# Designing a minibinder for a pentapeptide repeat-containing protein from Bacteroidota

Target sequence: MSEVYISEQNYSNSNFAESPLQTGEYENCTFKNCNFEYADFSGFKFNDCEFTDCNLSMANLNSTAFRDVIFKDSKMLGLAFDSCNDFGLSFKFENCLLSNSIFYKLSLRKTVFKDCVLHETDFSEADLRNAAFLNCDLSGATFDRTNLEQTDFRTAFNFAFNPDNNKMKGAKFSPSNLSGLLLHHKIIIDKNA

Starting minibinder: MKPVGFRYGPYILLLDEKGELRIYNDDALKDPELRKRFEEYSKIAVKKGKIKELIRIARELIK

The two are predicted to dock like this:
């Protein structure tokens, strides 16, 4: 085990792509305006941590643990979250760019995505019961064999998926975005007719 | 065809212009030349939105 335990440290304005963060368990730490692009987070554990205004794009998340982690205002392109150590997995995202990230087969119950760009994300086979996509752009996001029971899509937009392929009981939509459940039928929705 | 690069599990995946898929352990990125190529390929993949198809193929090959 050579990992360290670090608690209550506040990192700011640091380029960890050039000077890697030490592998270990970080508890109650903050990372503000830090560059982690292409970082190797394999084996890291983050408990009660917050990343704000960070670049985490293309980081290696193999066996990375996230417990009660908040990501805010961060660039998070191309992250394979399905490679995480998912024991106790708990995070939320606010104003994050998450395009091309993968959440395949994850347990994401009650997970909140707020003000996020989720272009081309993969939620296939995920458990999203009681999760929420608040003001999220879901263009190209995949929901296939996904548990969407009680999932809140009322303010989400640009999604297009087949509801018959998913568990939909209690999923919430608004009248303005219901068309996203019909586009797989290749119908014409003419708002000017 | 446009090259694609992506990190998945303990691996990196590189699909070149000729459609050849190469899979390396992630620690191969210690080679600076491979790291530079991976970074170039991964920026193209993010731009084009082709990662989902590559990952579906790779899951079958890695498995």
């Amino acid at each position: 085990m050579s990992e360290v335990y670090i608690s209550e440290q506040n990192y700011s304005n640091s380029n960890f792509a050039e000077s890697p963060l030490q592998t270990g368990e970080y508890e109650n730490c903050t990372f503000k305006n830090c560059n982690f692009e292409y970082a190797d987070f394999s084996g890291f554990k983050f408990n009660d941590c917050e990343f704000t205004d960070c670049n985490l794009s293309m980081a290696n998340l193999n066996s990375t643990a996230f417990r009660d982690v908040i990501f805010k205002d961060s660039k998070m392109l191309g992250l394979a979250f399905d490679s995480c150590n998912d024991f106790g997995l708990s995070f939320k995202f606010e104003n994050c760019l998450l395009s091309n990230s993968i959440f395949y087969k994850l347990s994401l119950r009650k997970t909140v995505f707020k003000d996020c760009v989720l272009h081309e994300t993969d939620f296939s086979e995920a458990d999203l019961r009681n999760a929420a996509f608040l003001n999220c752009d879901l263009s190209g996001a995949t929901f296939d064999r996904t548990n969407l029971e009680q999932t809140d899509f009322r303010t989400a937009f640009n999604f297009a998926f087949n509801p018959d392929n998913n568990k939909m009981k209690g999923a919430k939509f608004s009248p303005s975005n219901l068309s996203g459940l019909l586009l797989h039928h290749k119908i014409i929705i003419d708002k000017n007719a | 065809m446009k090259p694609v690069g992506f990190r998945y599990g303990p691996y990196i995946l590189l699909l070149d212009e000729k459609g050849e898929l190469r899979i390396y352990n992630d620690d191969a990125l210690k080679d600076p030349e491979l790291r530079k190529r991976f970074e170039e390929y991964s920026k193209i993949a993010v731009k084009k939105g082709k990662i989902k198809e590559l990952i579906r193929i790779a899951r079958e090959l890695i498995k």

Every structure, contact and change in binding described here is a computer prediction, and none has been checked by measurement.

## V46L

The reference is at first the starting design. The substitution is V46L, in the binder's helix 2. V46 makes no lasting contact with the target.

Predicted binding is greatly improved, and L46 is carried forward. The new side chain packs against target residues M58, L77 and N100, while the residue's backbone hydrogen-bonds to N100. Elsewhere, binder F6 now also packs on M58, and the K52 side chain reaches the backbone of T121. The likely reason is size: leucine is longer than valine and fills space beside M58 and L77.

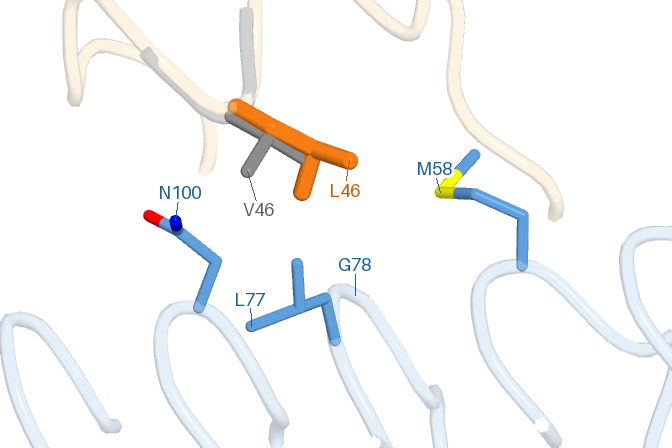
V46L, with the old side chain in gray, the new one in orange and target residues M58, L77, G78 and N100 in blue. In every panel, a dashed line is a polar contact in that particular model; the discussion ignores those that don't recur across predictions.

## Y8K/F38I/S42F/L46Y

Four substitutions are made together. Y8, on strand 1, packs on target A80 and D82 and hydrogen-bonds to D82. In helix 2, F38 packs on Y38 and M58, S42 hydrogen-bonds to Y38 and touches M58, and L46 holds the contacts just described.

This variant is expected to be a much weaker binder, so the reference stays as it is. The prediction no longer settles on a reliable placement, which leaves no new contacts to read. Crowding is one possible cause, since S42F and L46Y both put larger side chains near M58, but nothing here separates the four changes.

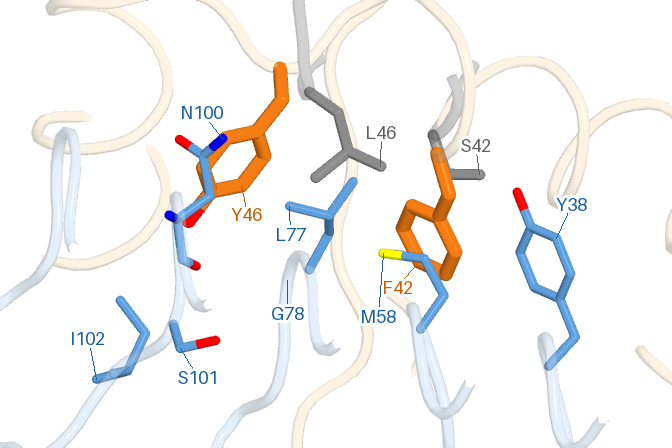
L46Y and S42F, laid onto the earlier design's pose, near target residues Y38, M58, L77, G78, N100, S101 and I102.

## F6H/R7K/D26Q/G49M

F6, on strand 1, packs on target M58, G78 and I102. Its neighbor R7 uses its side chain to hydrogen-bond to the backbone of Y38, A39 and M58, and lies against N60. D26, in helix 1, hydrogen-bonds to N60 but sits near the like-charged D40. G49, in the loop before helix 3, has no lasting contact.

The predicted effect is strongly negative, and none of the four is kept. The modelled complex loses its well-defined arrangement. F6H may contribute, because histidine is more polar than phenylalanine and the old ring sits among largely nonpolar neighbors. The other three changes could matter as well.

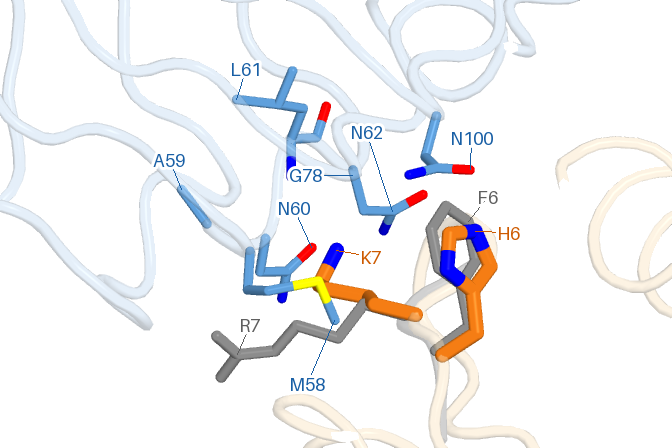
R7K and F6H, laid onto the earlier design's pose, near target residues M58, A59, N60, L61, N62, G78 and N100.

## F6Y/R7Q/K18N/L61A

F6 and R7 change again, from the same contacts as before. K18, in a loop, and L61, near the end of helix 3, do not steadily touch the target.

The variant ranks far worse than the reference, which is retained. This time the complex can still be read. Y6 keeps M58 and G78, gains A80, and its side chain hydrogen-bonds to the backbone of G78 and A80, but it loses I102. Q7 keeps only N60. Further off, G9 loses its backbone hydrogen bond to S83 and P10 its packing on N62. New hydrogen bonds at position 6 evidently do not make up for the rest, and the contacts do not show which substitution does the most harm.

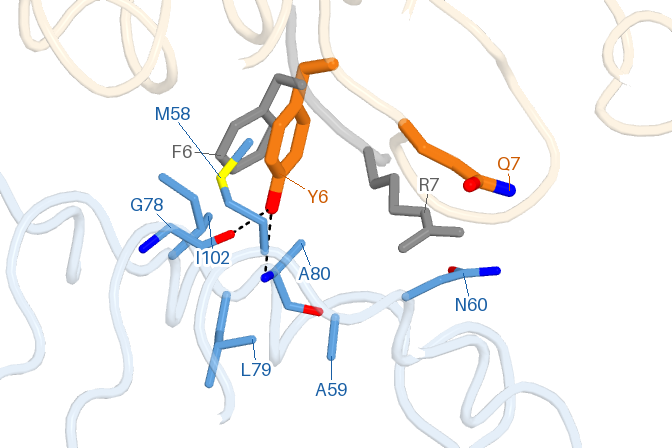
F6Y and R7Q near target residues M58, A59, N60, G78, L79, A80 and I102.

## F6I/R7M/R35K/R59N

Two strand residues change together with two helix residues. F6 and R7 start from the contacts already given. R35, in helix 2, hydrogen-bonds through its side chain to the backbone of target Y38. R59, in helix 3, forms salt bridges with D82 and D122 and packs on Y104.

Predicted binding is greatly reduced, and the reference does not change. No dependable pose emerges. Part of the cost may lie in R59N, which swaps a positive charge facing two aspartates for a neutral side chain, though the set does not isolate it.

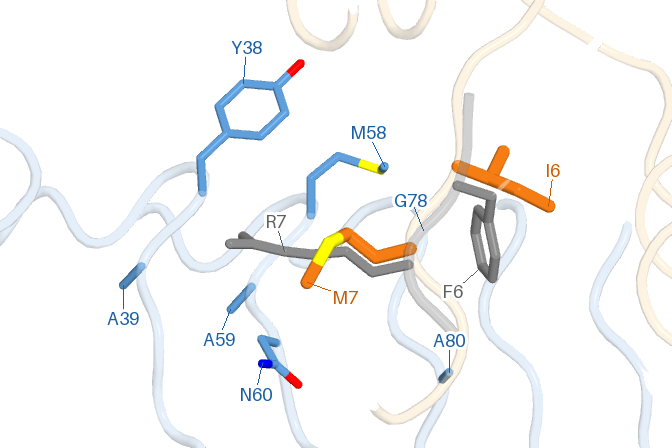
F6I and R7M, laid onto the earlier design's pose, near target residues Y38, A39, M58, A59, N60, G78 and A80.

## K52L

This is a single substitution in helix 3. K52 forms a salt bridge with target E120, packs on E120 and D122, and uses its side chain to hydrogen-bond to T142 and to the backbone of T121 and G140.

It is expected to hurt binding, to a plain rather than drastic degree, and K52 stays. L52 still packs on D122, but the salt bridge and hydrogen bonds are gone, and L46 loses its backbone bond to N100. Leucine can neither carry the charge nor form those polar contacts, which probably explains the loss.

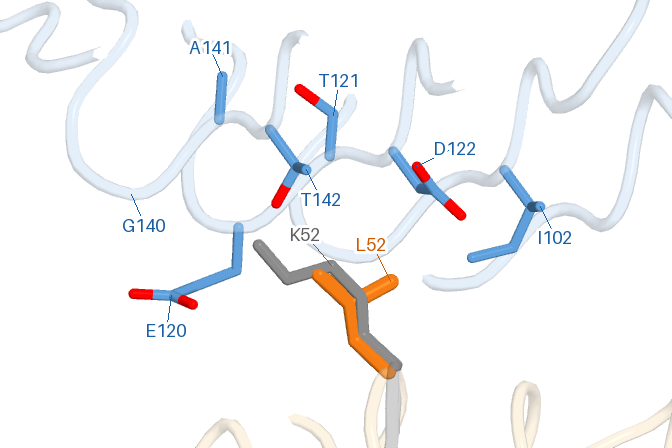
K52L near target residues I102, E120, T121, D122, G140, A141 and T142.

## R7N/G49N/I51V/I55V

R7 still has its bonds to the backbone of Y38, A39 and M58 and its packing on N60. G49 has no lasting contact. In helix 3, I51 packs on N100, while I55 has no steady contact in the reference.

Predicted binding is improved, and all four substitutions join L46 in the reference. N7 keeps one side-chain hydrogen bond, to the backbone of M58. N49 hydrogen-bonds to N100 and packs on E120, V51 touches N100 and I102, and V55 remains without a steady contact. F6 now packs on A80 instead of I102. The new polar contact at N49 is a plausible source of the gain, but the four arrive together and none can be credited alone.

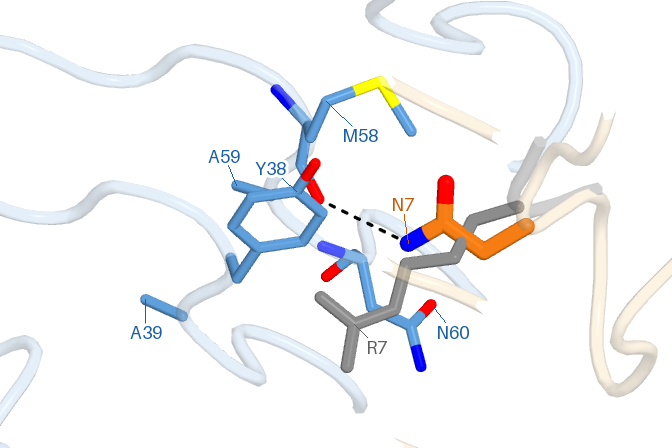
R7N near target residues Y38, A39, M58, A59 and N60.

## F6D/P10A/F38V/K50L

F6 now packs on M58, G78 and A80. P10, in the loop after strand 1, rests on N62, F38 packs on Y38 and M58, and K50, in helix 3, only grazes N100.

The variant is expected to be a far weaker binder, and the reference is unchanged. Its modelled position on the target cannot be trusted. F6D probably plays a part, since it puts a negative charge where a nonpolar ring was packed, but three other changes accompany it.

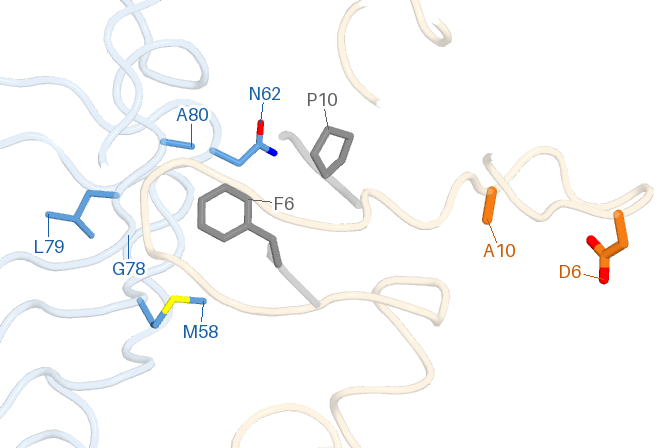
F6D and P10A, laid onto the earlier design's pose, near target residues M58, N62, G78, L79 and A80.

## D26S

D26, in helix 1, has one contact in the reference, a hydrogen bond to target N60. It changes alone.

Predicted binding is essentially unchanged, so the reference keeps D26. S26 comes only just within reach of N60. Because the bond disappears at little predicted cost, it probably contributes little.

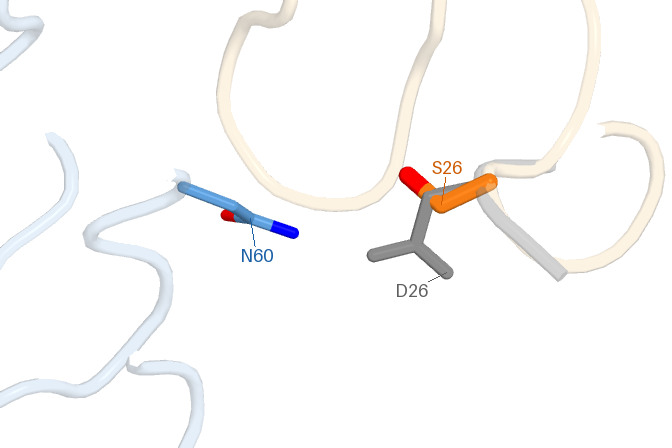
D26S near target residue N60.

## F6T

Here F6 is replaced alone, giving up a ring packed on M58, G78 and A80.

Predicted binding falls sharply, and F6 is kept. T6 finds no lasting contact, and the whole binder shifts on the target. The backbone hydrogen bonds from G9 to S83, E39 to Y38 and L46 to N100 all disappear. Threonine is smaller and more polar, so it probably cannot replace the ring's nonpolar packing.

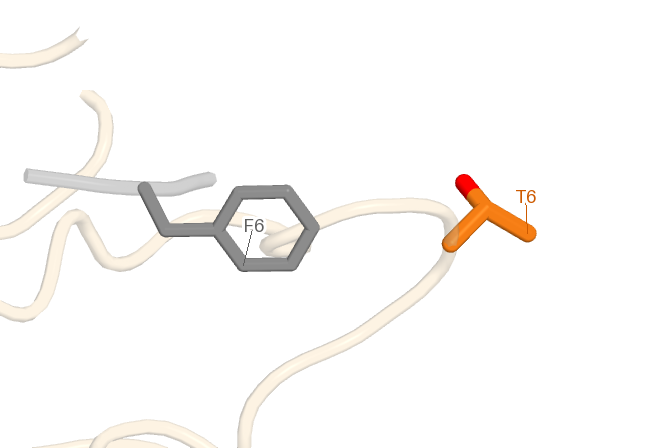
F6T, with the old binder laid onto the new pose and no target residue close enough to be drawn.

## N7L/Y8N/S42F/K52W

N7 hydrogen-bonds to the backbone of M58, and Y8 packs on A80 and D82 and bonds to D82. S42 bonds to Y38 and touches M58, while K52 holds its network around E120, D122 and T142.

The variant ranks far worse, and nothing is carried forward. The model offers no placement firm enough to interpret. K52W removes the positive charge beside E120 and D122, a likely handicap, though its share cannot be separated from the others.

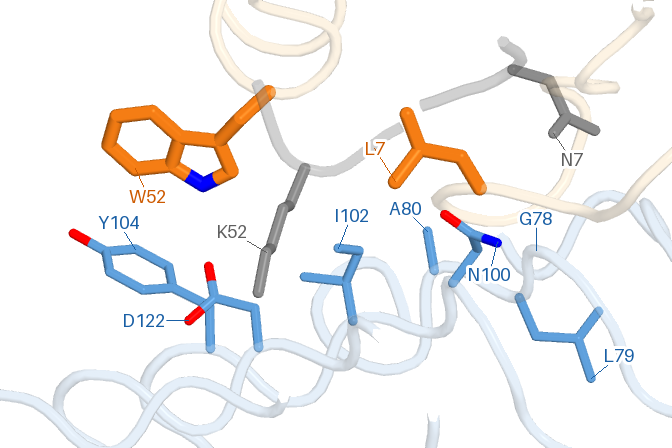
K52W and N7L, laid onto the earlier design's pose, near target residues G78, L79, A80, N100, I102, Y104 and D122.

## K52E

The same lysine, with its salt bridge to E120 and its hydrogen bonds around T121, G140 and T142, is now replaced alone.

The predicted effect is strongly negative, and K52 remains. The binder's pose becomes uncertain. The probable reason is charge: glutamate would face E120 and D122 with the same sign they carry.

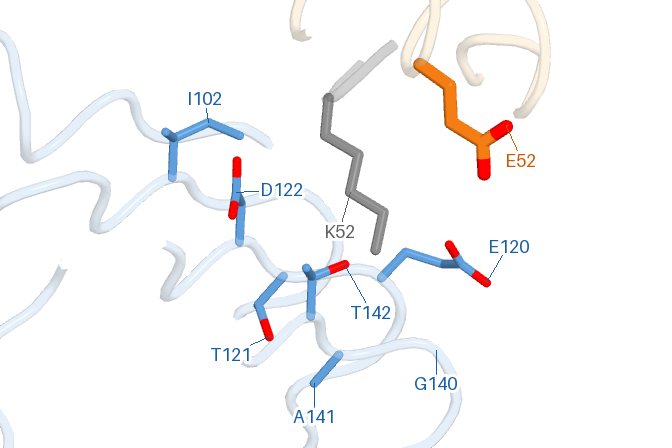
K52E, laid onto the earlier design's pose, near target residues I102, E120, T121, D122, G140, A141 and T142.

## N7W/F38Y/L46Y/K52R

N7 and K52 hold the contacts described above. F38 packs on Y38 and M58, and L46 packs on M58, L77 and N100.

This combination is expected to hurt badly, and the reference stands. The predicted complex is again poorly defined. K52R preserves the positive charge, so losing charge there cannot be the explanation. The added bulk of N7W and L46Y may be, but that remains untested.

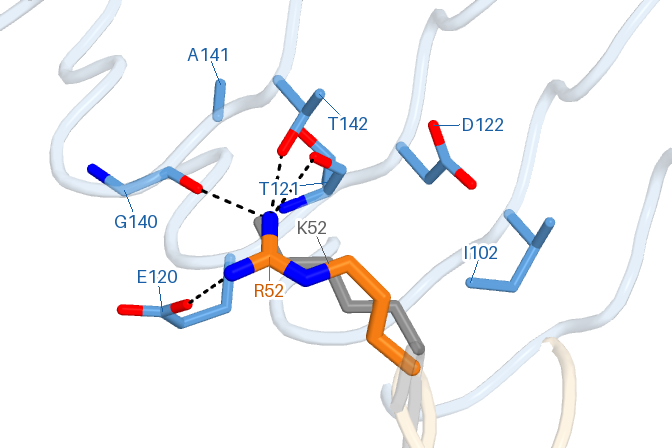
K52R near target residues I102, E120, T121, D122, G140, A141 and T142.

## F6I/E39Q/S42N/K43F

F6 packs on M58, G78 and A80. In helix 2, E39 packs on Y38 and bonds to it through its backbone, S42 bonds to Y38 and touches M58, and K43 lies at the edge of contact with Y38.

Predicted binding is much reduced, and all four substitutions are dropped. No clear pose remains. F6I gives up an aromatic ring for a smaller side chain, which may weaken the packing, but the result belongs to the group.

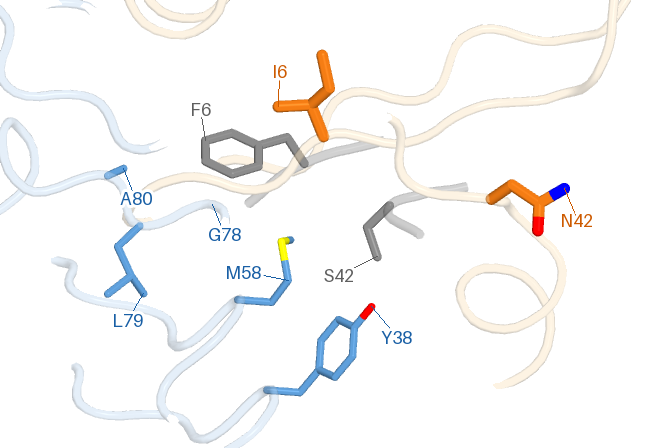
F6I and S42N, laid onto the earlier design's pose, near target residues Y38, M58, G78, L79 and A80.

## N7M/R35P/L46F/K52R

N7, L46 and K52 start from their established contacts. R35, in helix 2, now only brushes Y38.

The variant ranks far below the reference, which is kept. Its placement on the target is unreliable. R35P is a reasonable suspect, since proline tends to disrupt a helix, but the other three changes are not ruled out.

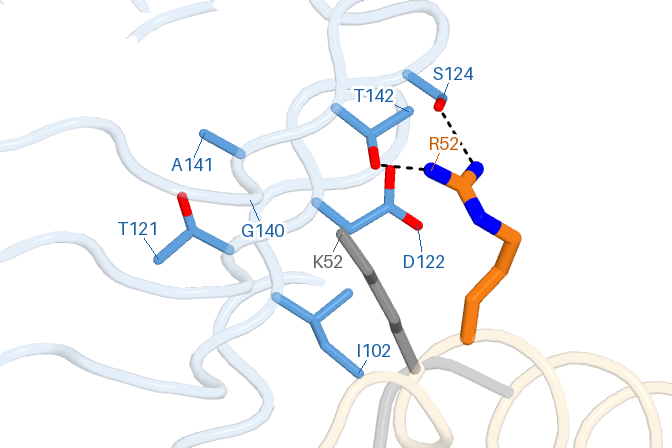
K52R near target residues I102, T121, D122, S124, G140, A141 and T142.

## The best design

The best design is the reference carrying V46L/R7N/G49N/I51V/I55V. It is predicted to bind far better than the starting design.

Best minibinder: MKPVGFNYGPYILLLDEKGELRIYNDDALKDPELRKRFEEYSKIALKKNKVKELVRIARELIK

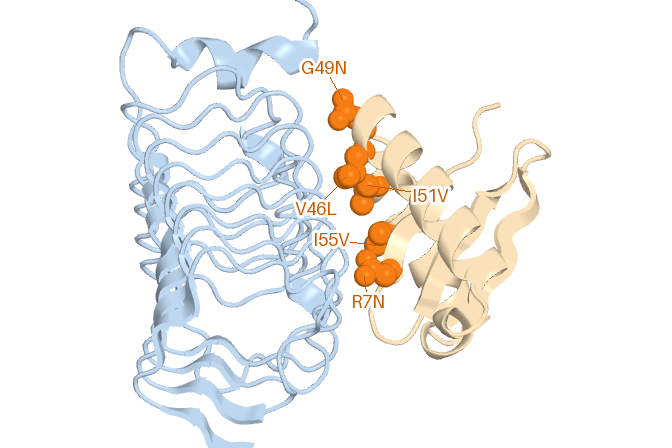
The whole complex, with the target in pale blue, the binder in pale orange and the side chains that differ from the starting design as orange spheres.

## What this target wants from a binder

The predictions favor a nonpolar center flanked by positive charge. At position 6, phenylalanine suits the patch formed by M58, G78 and A80. Threonine alone is far worse there, and tyrosine, histidine, isoleucine and aspartate all fail in groups. At position 46, leucine clearly beats valine beside M58 and L77, while tyrosine and phenylalanine appear only in groups that fare badly.

At position 52, lysine suits the acidic edge at E120 and D122. Leucine alone is worse and glutamate alone far worse, so the predictions advise against losing the positive charge and, above all, against reversing it. Arginine remains unresolved, having been tried only alongside other changes. R59 and R56 also form salt bridges on this side, with D122 and, for R59, D82. R59N appears only in a failed group, and R56 is never varied.

Asparagine at positions 7 and 49 belongs to a set that helps, without proof that either is responsible. Y8, F38 and S42 make contacts worth keeping, although their replacements are never tested alone. Position 26 looks tolerant, as serine does about as well as aspartate.